Client: The site I want an antibody Fv to bind mixes aromatic side chains with lysines and acidic residues, so a binder has to cover greasy surface while accommodating both charges. The target is a late embryogenesis abundant protein from Chitinophaga.

Target sequence: MKVCEGTFRMTILAIAAAIALSSCSFFKTPEARLPGKLAIKVFNITPQRPALRVTGVYYNPNNYGFTFTGGELDLRLDTFYLGHVKLDTVMNIPAHATFTVPVIVEPDFAKLGNSGINMADSVQVSFSGTMAGKVGWFSKKIDIKYQGKHFLDISF

Starting Fv: VH: QVHLQQSGAELMKPGASVKISCKATGYTITNSIVEWVKQRPGHGLEWLGEIIPQDGKTHYNEKFKGKATFTTDTSSNTAYMQLSSLTSEDSAVYYCSRMSYLDGVAYWGQGTSVTVSS VL: DIVMTQATPSIPVTPGESVSISCRSNKSLPDSDFSNGLYWFLQRPGQSPRLLIFRVSERASGVPDRFSGSGSGTAFTLRISRVEAADVGIYFCLQGSPYTATFGAGTKLELK

Predicted starting complex, target first:
């Protein structure tokens, strides 16, 4: 118990070593910081592959940095399944830092158009899946689940 | 398909420097962490360190700090390792590797043999 | 410094046998929110190493389920059920920690 508490007051290298020396769990899952008005870019990957870009905003509440090494997410608007996304992005995330993760999804636009979703009102945005991070050679898959009401700021 | 192509074998004299390349195809190198590994007969495998091409941050095994230097050139999608002040103990096969922690896939270059003759 | 010991340098096998390969560290490795940084690699003659197991027990993509990893603390095991001729080669464990990693000396799996 007390060994775990004493290890969090050190430098970045010492913080990583403190995690290695401690068997206690202090990793805090990054927090979604999505704005109330969520920007969604509609575009074509190719003329035959329309897509949406949604940029997630997150916060690292930990006293140490980590490397984001990818993720897999399922996205929904209300009850409509928007799609499955695989993120192959690597970036360093500092301690107590906000970071962004752009997400590209290729929904069935015909089914989305027929979904009955009122885009002029707030929409329940949901995503779930996993993210992966590492500190040195230590790695972790983190289960991610988010729900929140947002107005959609759709651009073309 | 992901592939790591390393530069060819090097025959070097003591005291020289050598630079080994590791060219990535099938993915963008900034979406990876590049690991460097040394293999000597009788000494097994040794981890030299890593570079994160997205921001160029490096982590060196303390034993090889000052011996090995990692860089990347994102325009050519290539990672480099330079070995300085070569001695016979630097004679080895050197590998670059890209690990995917989400997919559980590791890609390795074919290895670069460095021979330092006295 | 962490030292990883693979006490058995060579194991002769007959195809169809099951085999276990041991790897021990000189220091207890912490269990944390992050998985233990223990990896298993296979290197066949003339080839680059290939990842088999990461995070102690998670199989790499494309690795058959007859390979399994286990262990905690200072003792780790790679088990291979129904060994095939293609499984011959040298098996290395690697213990990674923040900003460093240490390989074991290897255990050679060879046909009787």
């Amino acid at each position: 118990m007390k060994v775990c508490e004493g290890t969090f007051r050190m430098t970045i290298l010492a913080i990583a070593a403190a995690i290695a020396l401690s068997s206690c769990s202090f990793f805090k899952t990054p927090e979604a910081r999505l704005p109330g008005k969520l920007a969604i870019k509609v575009f074509n990957i190719t003329p035959q592959r329309p897509a949406l870009r949604v940029t997630g905003v997150y916060y690292n509440p930990n006293n140490y940095g980590f490397t984001f090494t990818g993720g897999e997410l399922d996205l929904r608007l209300d009850t409509f399944y928007l799609g499955h996304v695989k993120l192959d992005t690597v970036m360093n995330i500092p301690a107590h830092a906000t970071f962004t993760v752009p997400v590209i999804v290729e929904p069935d636009f015909a089914k989305l158009g027929n979904s009955g979703i009122n885009m002029a009102d707030s929409v329940q945005v949901s995503f779930s899946g996993t993210m992966a991070g590492k500190v040195g050679w230590f790695s972790k898959k983190i289960d991610i689940k988010y729900q929140g009401k947002h107005f959609l700021d759709i651009s073309f | 398909q992901v592939h790591l192509q390393q530069s060819g074998a090097e025959l070097m004299k003591p005291g020289a420097s050598v630079k080994i390349s590791c060219k990535a195809t099938g993915y963008t190198i900034t979406n990876s962490i590049v690991e460097w590994v040394k293999q000597r007969p009788g000494h097994g495998l040794e981890w030299l360190g890593e570079i994160i091409p997205q921001d160029g941050k490096t982590h060196y095994n303390e034993k090889f700090k000052g011996k090995a230097t990692f860089t990347t050139d994102t325009s050519s999608n290539t990672a480099y390792m330079q070995l300085s002040s070569l001695t016979s103990e630097d004679s080895a096969v050197y590998y670059c590797s890209r690990m995917s922690y989400l997919d559980g896939v590791a890609y390795w270059g074919q290895g670069t043999s460095v021979t330092v003759s006295s | 410094d962490i030292v990883m010991t693979q006490a058995t340098p060579s194991i002769p096998v007959t195809p169809g046998e099951s085999v276990s390969i041991s790897c021990r560290s000189n220091k207890s490795l912490p269990d944390s929110d992050f998985s233990n940084g223990l990896y298993w690699f296979l290197q066949r003659p003339g080839q680059s190493p290939r990842l088999l197991i990461f995070r102690v027990s998670e199989r790499a993509s494309g690795v058959p389920d007859r390979f399994s990893g286990s262990g905690s603390g200072t003792a780790f095991t790679l088990r291979i059920s129904r060994v095939e001729a293609a499984d011959v080669g040298i098996y290395f464990c690697l213990q990674g920690s923040p900003y460093t990693a240490t390989f074991g000396a290897g255990t050679k799996l060879e046909l009787k």

Consultant: Every structure and binding verdict here comes from computation, not experiment. H: and L: mark the binder's heavy and light chains, and unprefixed residues are the target's. Numbering is sequential along each chain.

Client: In brief, what is the expected effect of H:Q54V with H:D55N?

Consultant: They are expected to diminish binding greatly. In the starting CDR-H2, H:Q54 rests against M91 and H:D55 hydrogen-bonds to N92. The mutant has no reliable pose, so the cause is unclear. The start remains the current lead.

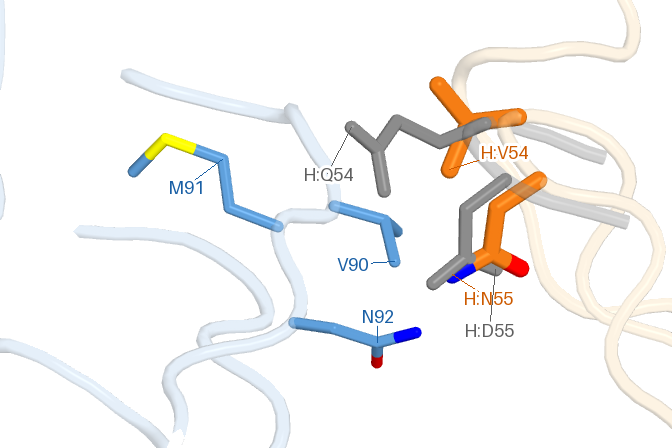
H:Q54V and H:D55N near V90, M91 and N92, with old side chains gray, new ones orange and target residues blue. Dashes in these pictures mark polar contacts in a single prediction; the text follows the consensus of the predictions, so the two can differ.

Client: Could L:G37P with L:P98L give a tighter hold?

Consultant: Yes, a far tighter predicted hold. In CDR-L1, proline packs against W137 and F138, which glycine only grazes. In CDR-L3, leucine keeps the F138 contact and adds V135. Fuller coverage of this hydrophobic patch probably helps, though neither mutation is isolated. This mutant becomes the current lead.

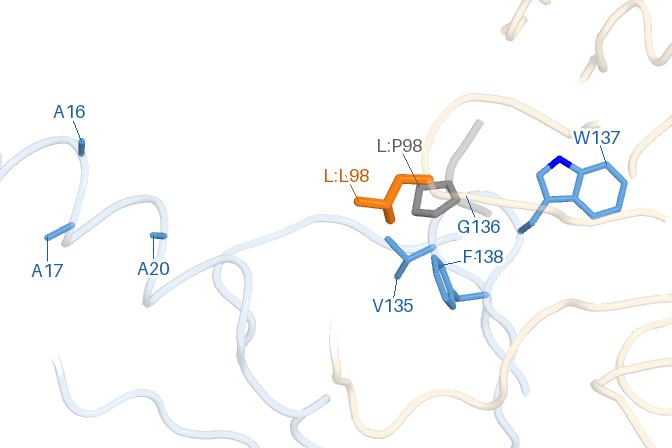
L:P98L beside V135, W137 and F138.

Client: How do you rate H:M99V with H:Y101R?

Consultant: Very harmful, by prediction. In CDR-H3, valine loses methionine's contact with W137. Arginine lies against K134 as tyrosine does, but brings a like charge. Lost packing and repulsion may both contribute.

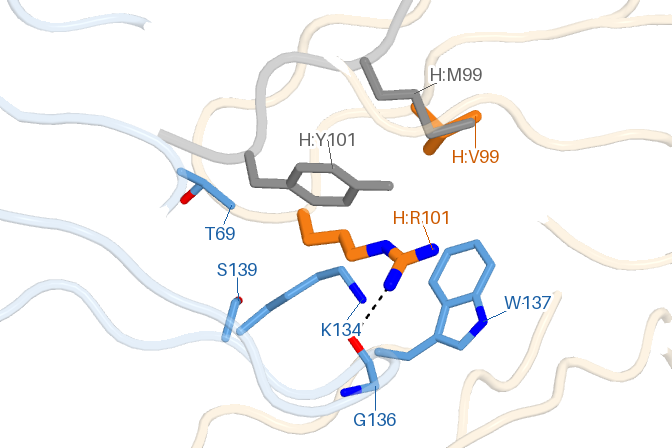
H:M99V and H:Y101R near K134, W137 and S139.

Client: Should I expect a boost from H:I52N, L:P37W, L:L98W and L:A101D?

Consultant: No, expect a steep decline. H:I52 only skims the target, but the three light-chain positions cover V135, W137 and F138. Tryptophans may crowd that patch, and aspartate is costly to bury, but without a dependable pose this is conjecture.

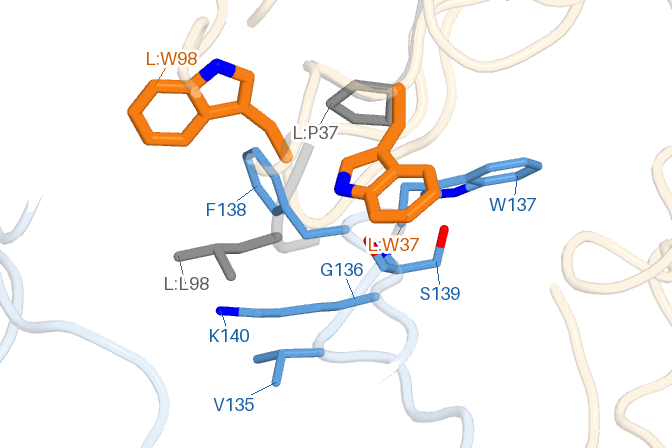
L:P37W and L:L98W laid onto the earlier design's pose, near V135, W137 and F138.

Client: Would H:E35Q with L:D31R be preferred over the current lead?

Consultant: No, neither is predicted to bind better. Glutamine touches W137 as glutamate does, suggesting that contact needs no charge. Arginine adds contact with F138, while nearby L:D33 loses its salt bridge to K140, perhaps an even trade. The current lead stays.

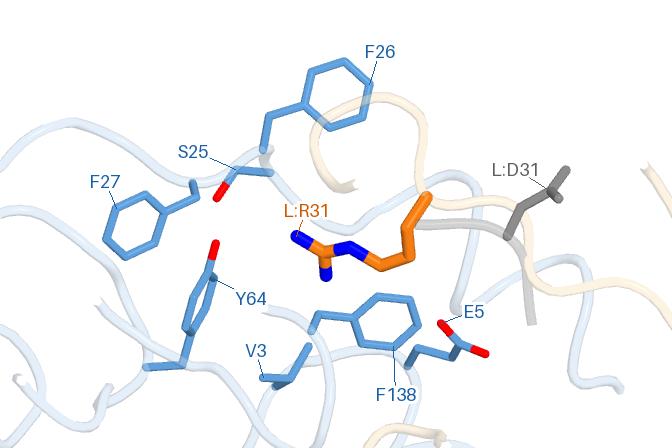
L:D31R near F26, F27 and F138.

Client: How would H:N31A with H:I33F change engagement?

Consultant: They sharply weaken modelled engagement. In CDR-H1, alanine gives up most of asparagine's contact with D88. Phenylalanine keeps isoleucine's K134 contact but trades V90 for T67. These modest shifts do not fully explain the drop.

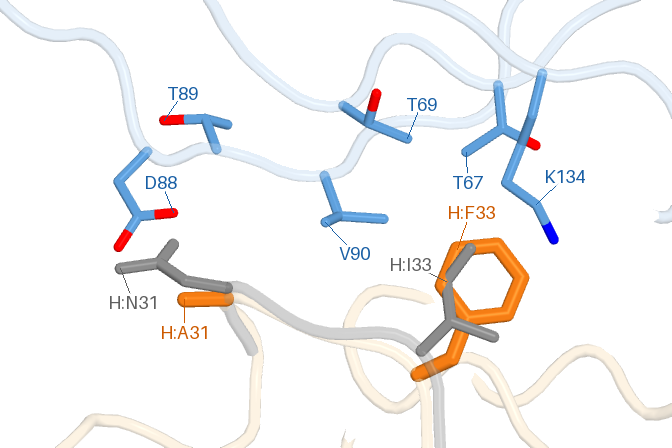
H:N31A and H:I33F near T67, D88, V90 and K134.

Client: What effect is expected from H:N31L, H:D55Q, L:L29F and L:Y39H?

Consultant: Binding is expected to fall greatly. The original residues meet D88, N92, F138 and W137, respectively. The mutant cannot be placed with confidence, so no single mutation can be blamed.

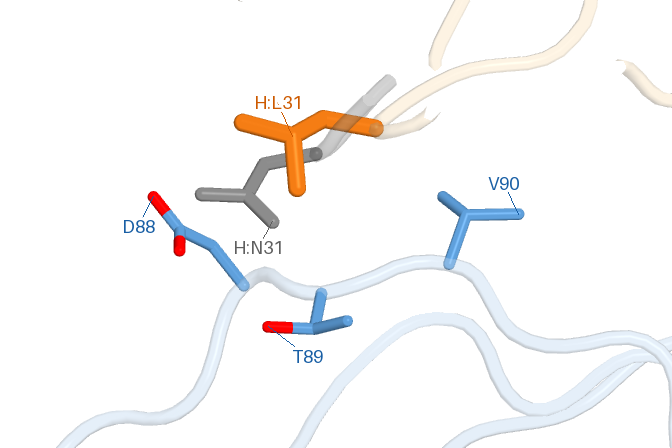
H:N31L beside D88, T89 and V90.

Client: Could L:D33F with L:P37V tighten the hold?

Consultant: No, the predicted hold is much looser. Aspartate touches F26, hydrogen-bonds to the F27 backbone and pairs with K140, whereas phenylalanine merely leans on K140. Valine retains proline's contact with F138 but not W137. Both polar and packing losses plausibly matter.

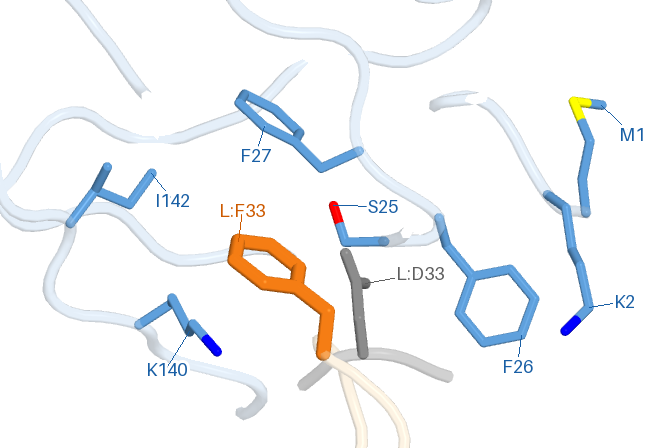
L:D33F near F26, F27 and K140.

Client: Rate L:P37G with L:L98Q.

Consultant: Harmful, the predictions say. Restoring glycine leaves little contact with W137 and F138. Glutamine still reaches V135 and F138, but its amide probably suits them less than leucine's hydrocarbon does. L:T100 also loses its backbone hydrogen bond to W137.

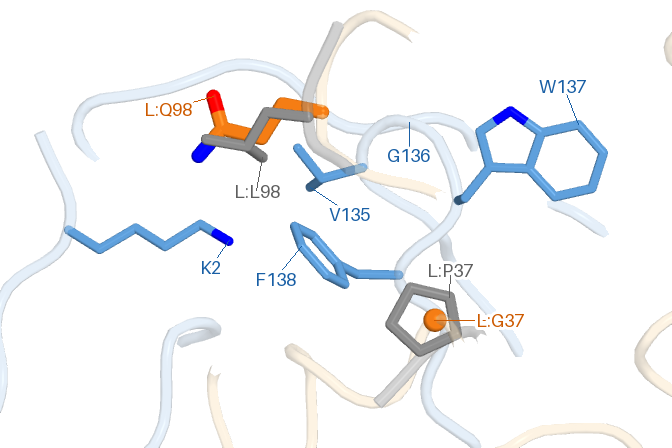
L:P37G and L:L98Q near V135, W137 and F138.

Client: Should H:D55G with L:D33S boost binding?

Consultant: No, expect a decline. Glycine cannot keep the side-chain hydrogen bond to N92. Serine makes a backbone hydrogen bond to K140, but the salt bridge and the F26 and F27 contacts go. Either aspartate, or both, may be missed.

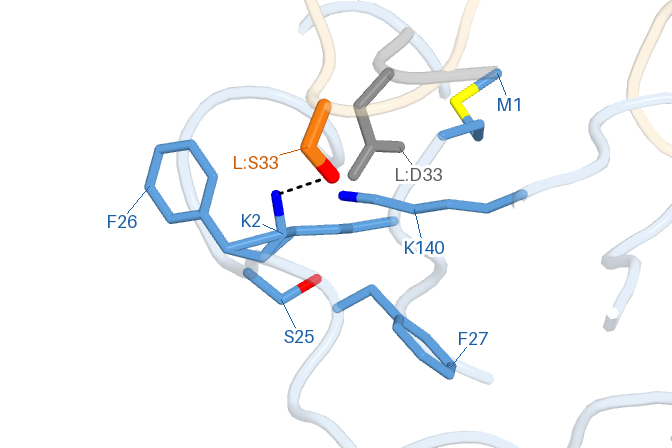
L:D33S near F26, F27 and K140.

Client: Would H:I52N with H:Y101S be preferable?

Consultant: No, the current lead is predicted to bind far better. There, H:I52 brushes T67, V90 and N92, and H:Y101 lies against K134. Both replacements remove nonpolar surface, a possible cause, though the mutant's pose is too uncertain to tell.

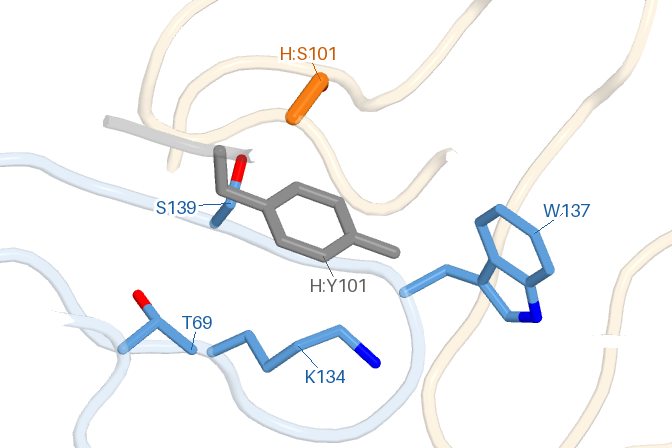
H:Y101S laid onto the earlier design's pose, near T69, K134 and W137.

Client: What would H:I33V with H:Q54A do to engagement?

Consultant: They greatly weaken computed engagement. Isoleucine contacts V90 and K134, and glutamine V90 and M91, while their replacements scarcely reach V90. The shorter side chains probably leave this surface underpacked.

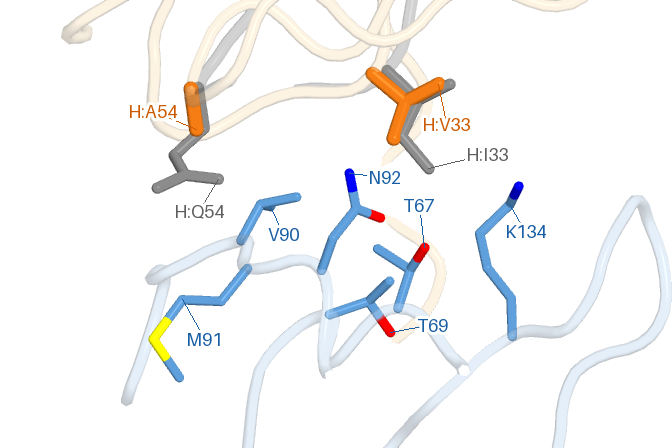
H:I33V and H:Q54A near V90, M91 and K134.

Client: Briefly, what should H:Y101R with H:L102Y do?

Consultant: They are expected to diminish binding. Tyrosine exchanges leucine's G71 contact for A132, K140 and K141. Arginine again puts positive charge beside K134, and H:D103 loses its salt bridge to K86, so electrostatics may outweigh the added packing.

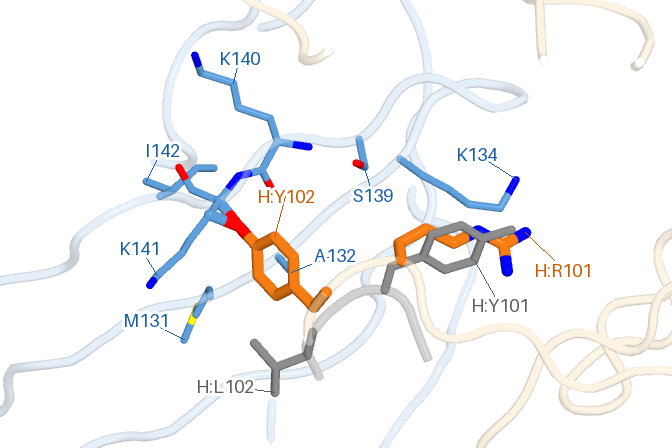
H:Y101R and H:L102Y near A132, K134, K140 and K141.

Client: Could H:L102Y with H:A106S give a tighter hold?

Consultant: Yes, the modelled hold is tighter. Where leucine meets only G71, tyrosine spreads across G70 to E72, T130 to A132 and K141, hydrogen-bonding to E72 and T130. Glycines leave room for a flat ring against the strand. Neither H:A106 nor H:S106 makes lasting contact, so I infer that tyrosine helps when H:Y101 is retained, though an indirect effect of serine remains possible. Both mutations join the current lead.

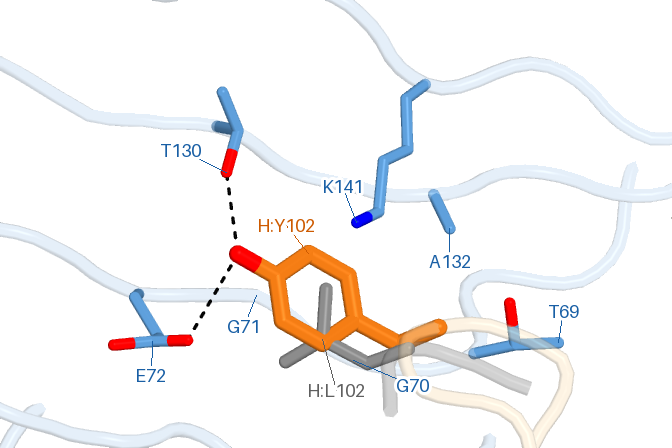
H:L102Y among G71, E72, T130, A132 and K141.

Client: How do you rate H:V34I, H:M99I, H:S100N and L:P30F together?

Consultant: Beneficial, by prediction, and all four carry forward. Position H:34 stays off the target, while H:N100 newly grazes T69 and L:F30 grazes R9 and F138. Nearby, L:D31 gains contact with F138 and L:D33 with F27. Yet H:I99 loses methionine's W137 contact, H:I33 leaves V90 and K134, and H:Y102 loses its hydrogen bond to E72. Those contacts appear dispensable here, and the gain has no clear explanation.

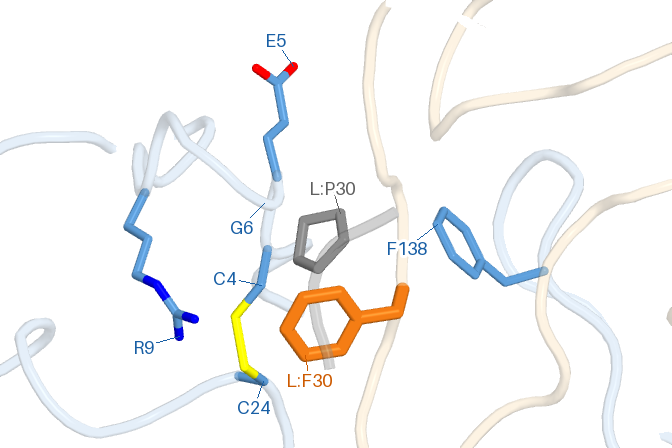
L:P30F near R9, C24 and F138.

Client: Which design comes out best overall?

Consultant: That last mutant, which has a confidently modelled interface and is predicted to bind far better than the start. It carries H:V34I, H:M99I, H:S100N, H:L102Y, H:A106S, L:P30F, L:G37P and L:P98L.

Final Fv: VH: QVHLQQSGAELMKPGASVKISCKATGYTITNSIIEWVKQRPGHGLEWLGEIIPQDGKTHYNEKFKGKATFTTDTSSNTAYMQLSSLTSEDSAVYYCSRINYYDGVSYWGQGTSVTVSS VL: DIVMTQATPSIPVTPGESVSISCRSNKSLFDSDFSNPLYWFLQRPGQSPRLLIFRVSERASGVPDRFSGSGSGTAFTLRISRVEAADVGIYFCLQGSLYTATFGAGTKLELK

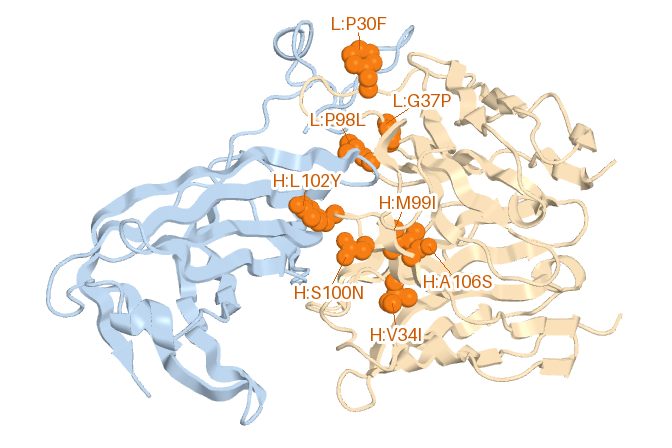
The final complex, with the target pale blue, the binder pale orange and side chains that differ from the start as orange spheres.

Client: So what does this target want from a binder?

Consultant: The predictions favor close nonpolar cover of V135, W137 and F138, supplied by L:P37 and L:L98 alongside L:F34, L:Y39 and H:W47. They also favor tyrosines in CDR-H3, with H:Y101 against K134 and H:Y102 across the strands bearing G71 and T130. Around these, they favor keeping polar partners: L:D33 by F27 and K140, H:Q54 and H:D55 by N92, H:D103 opposite K86, and L:E58 opposite K141.

They disfavor arginine at H:101 beside K134, replacing L:D33 or H:D55, trimming H:I33 and H:Q54 together, and very bulky or polar replacements for L:P37 and L:L98. Every mutant combines mutations, so these preferences for individual positions remain inferences.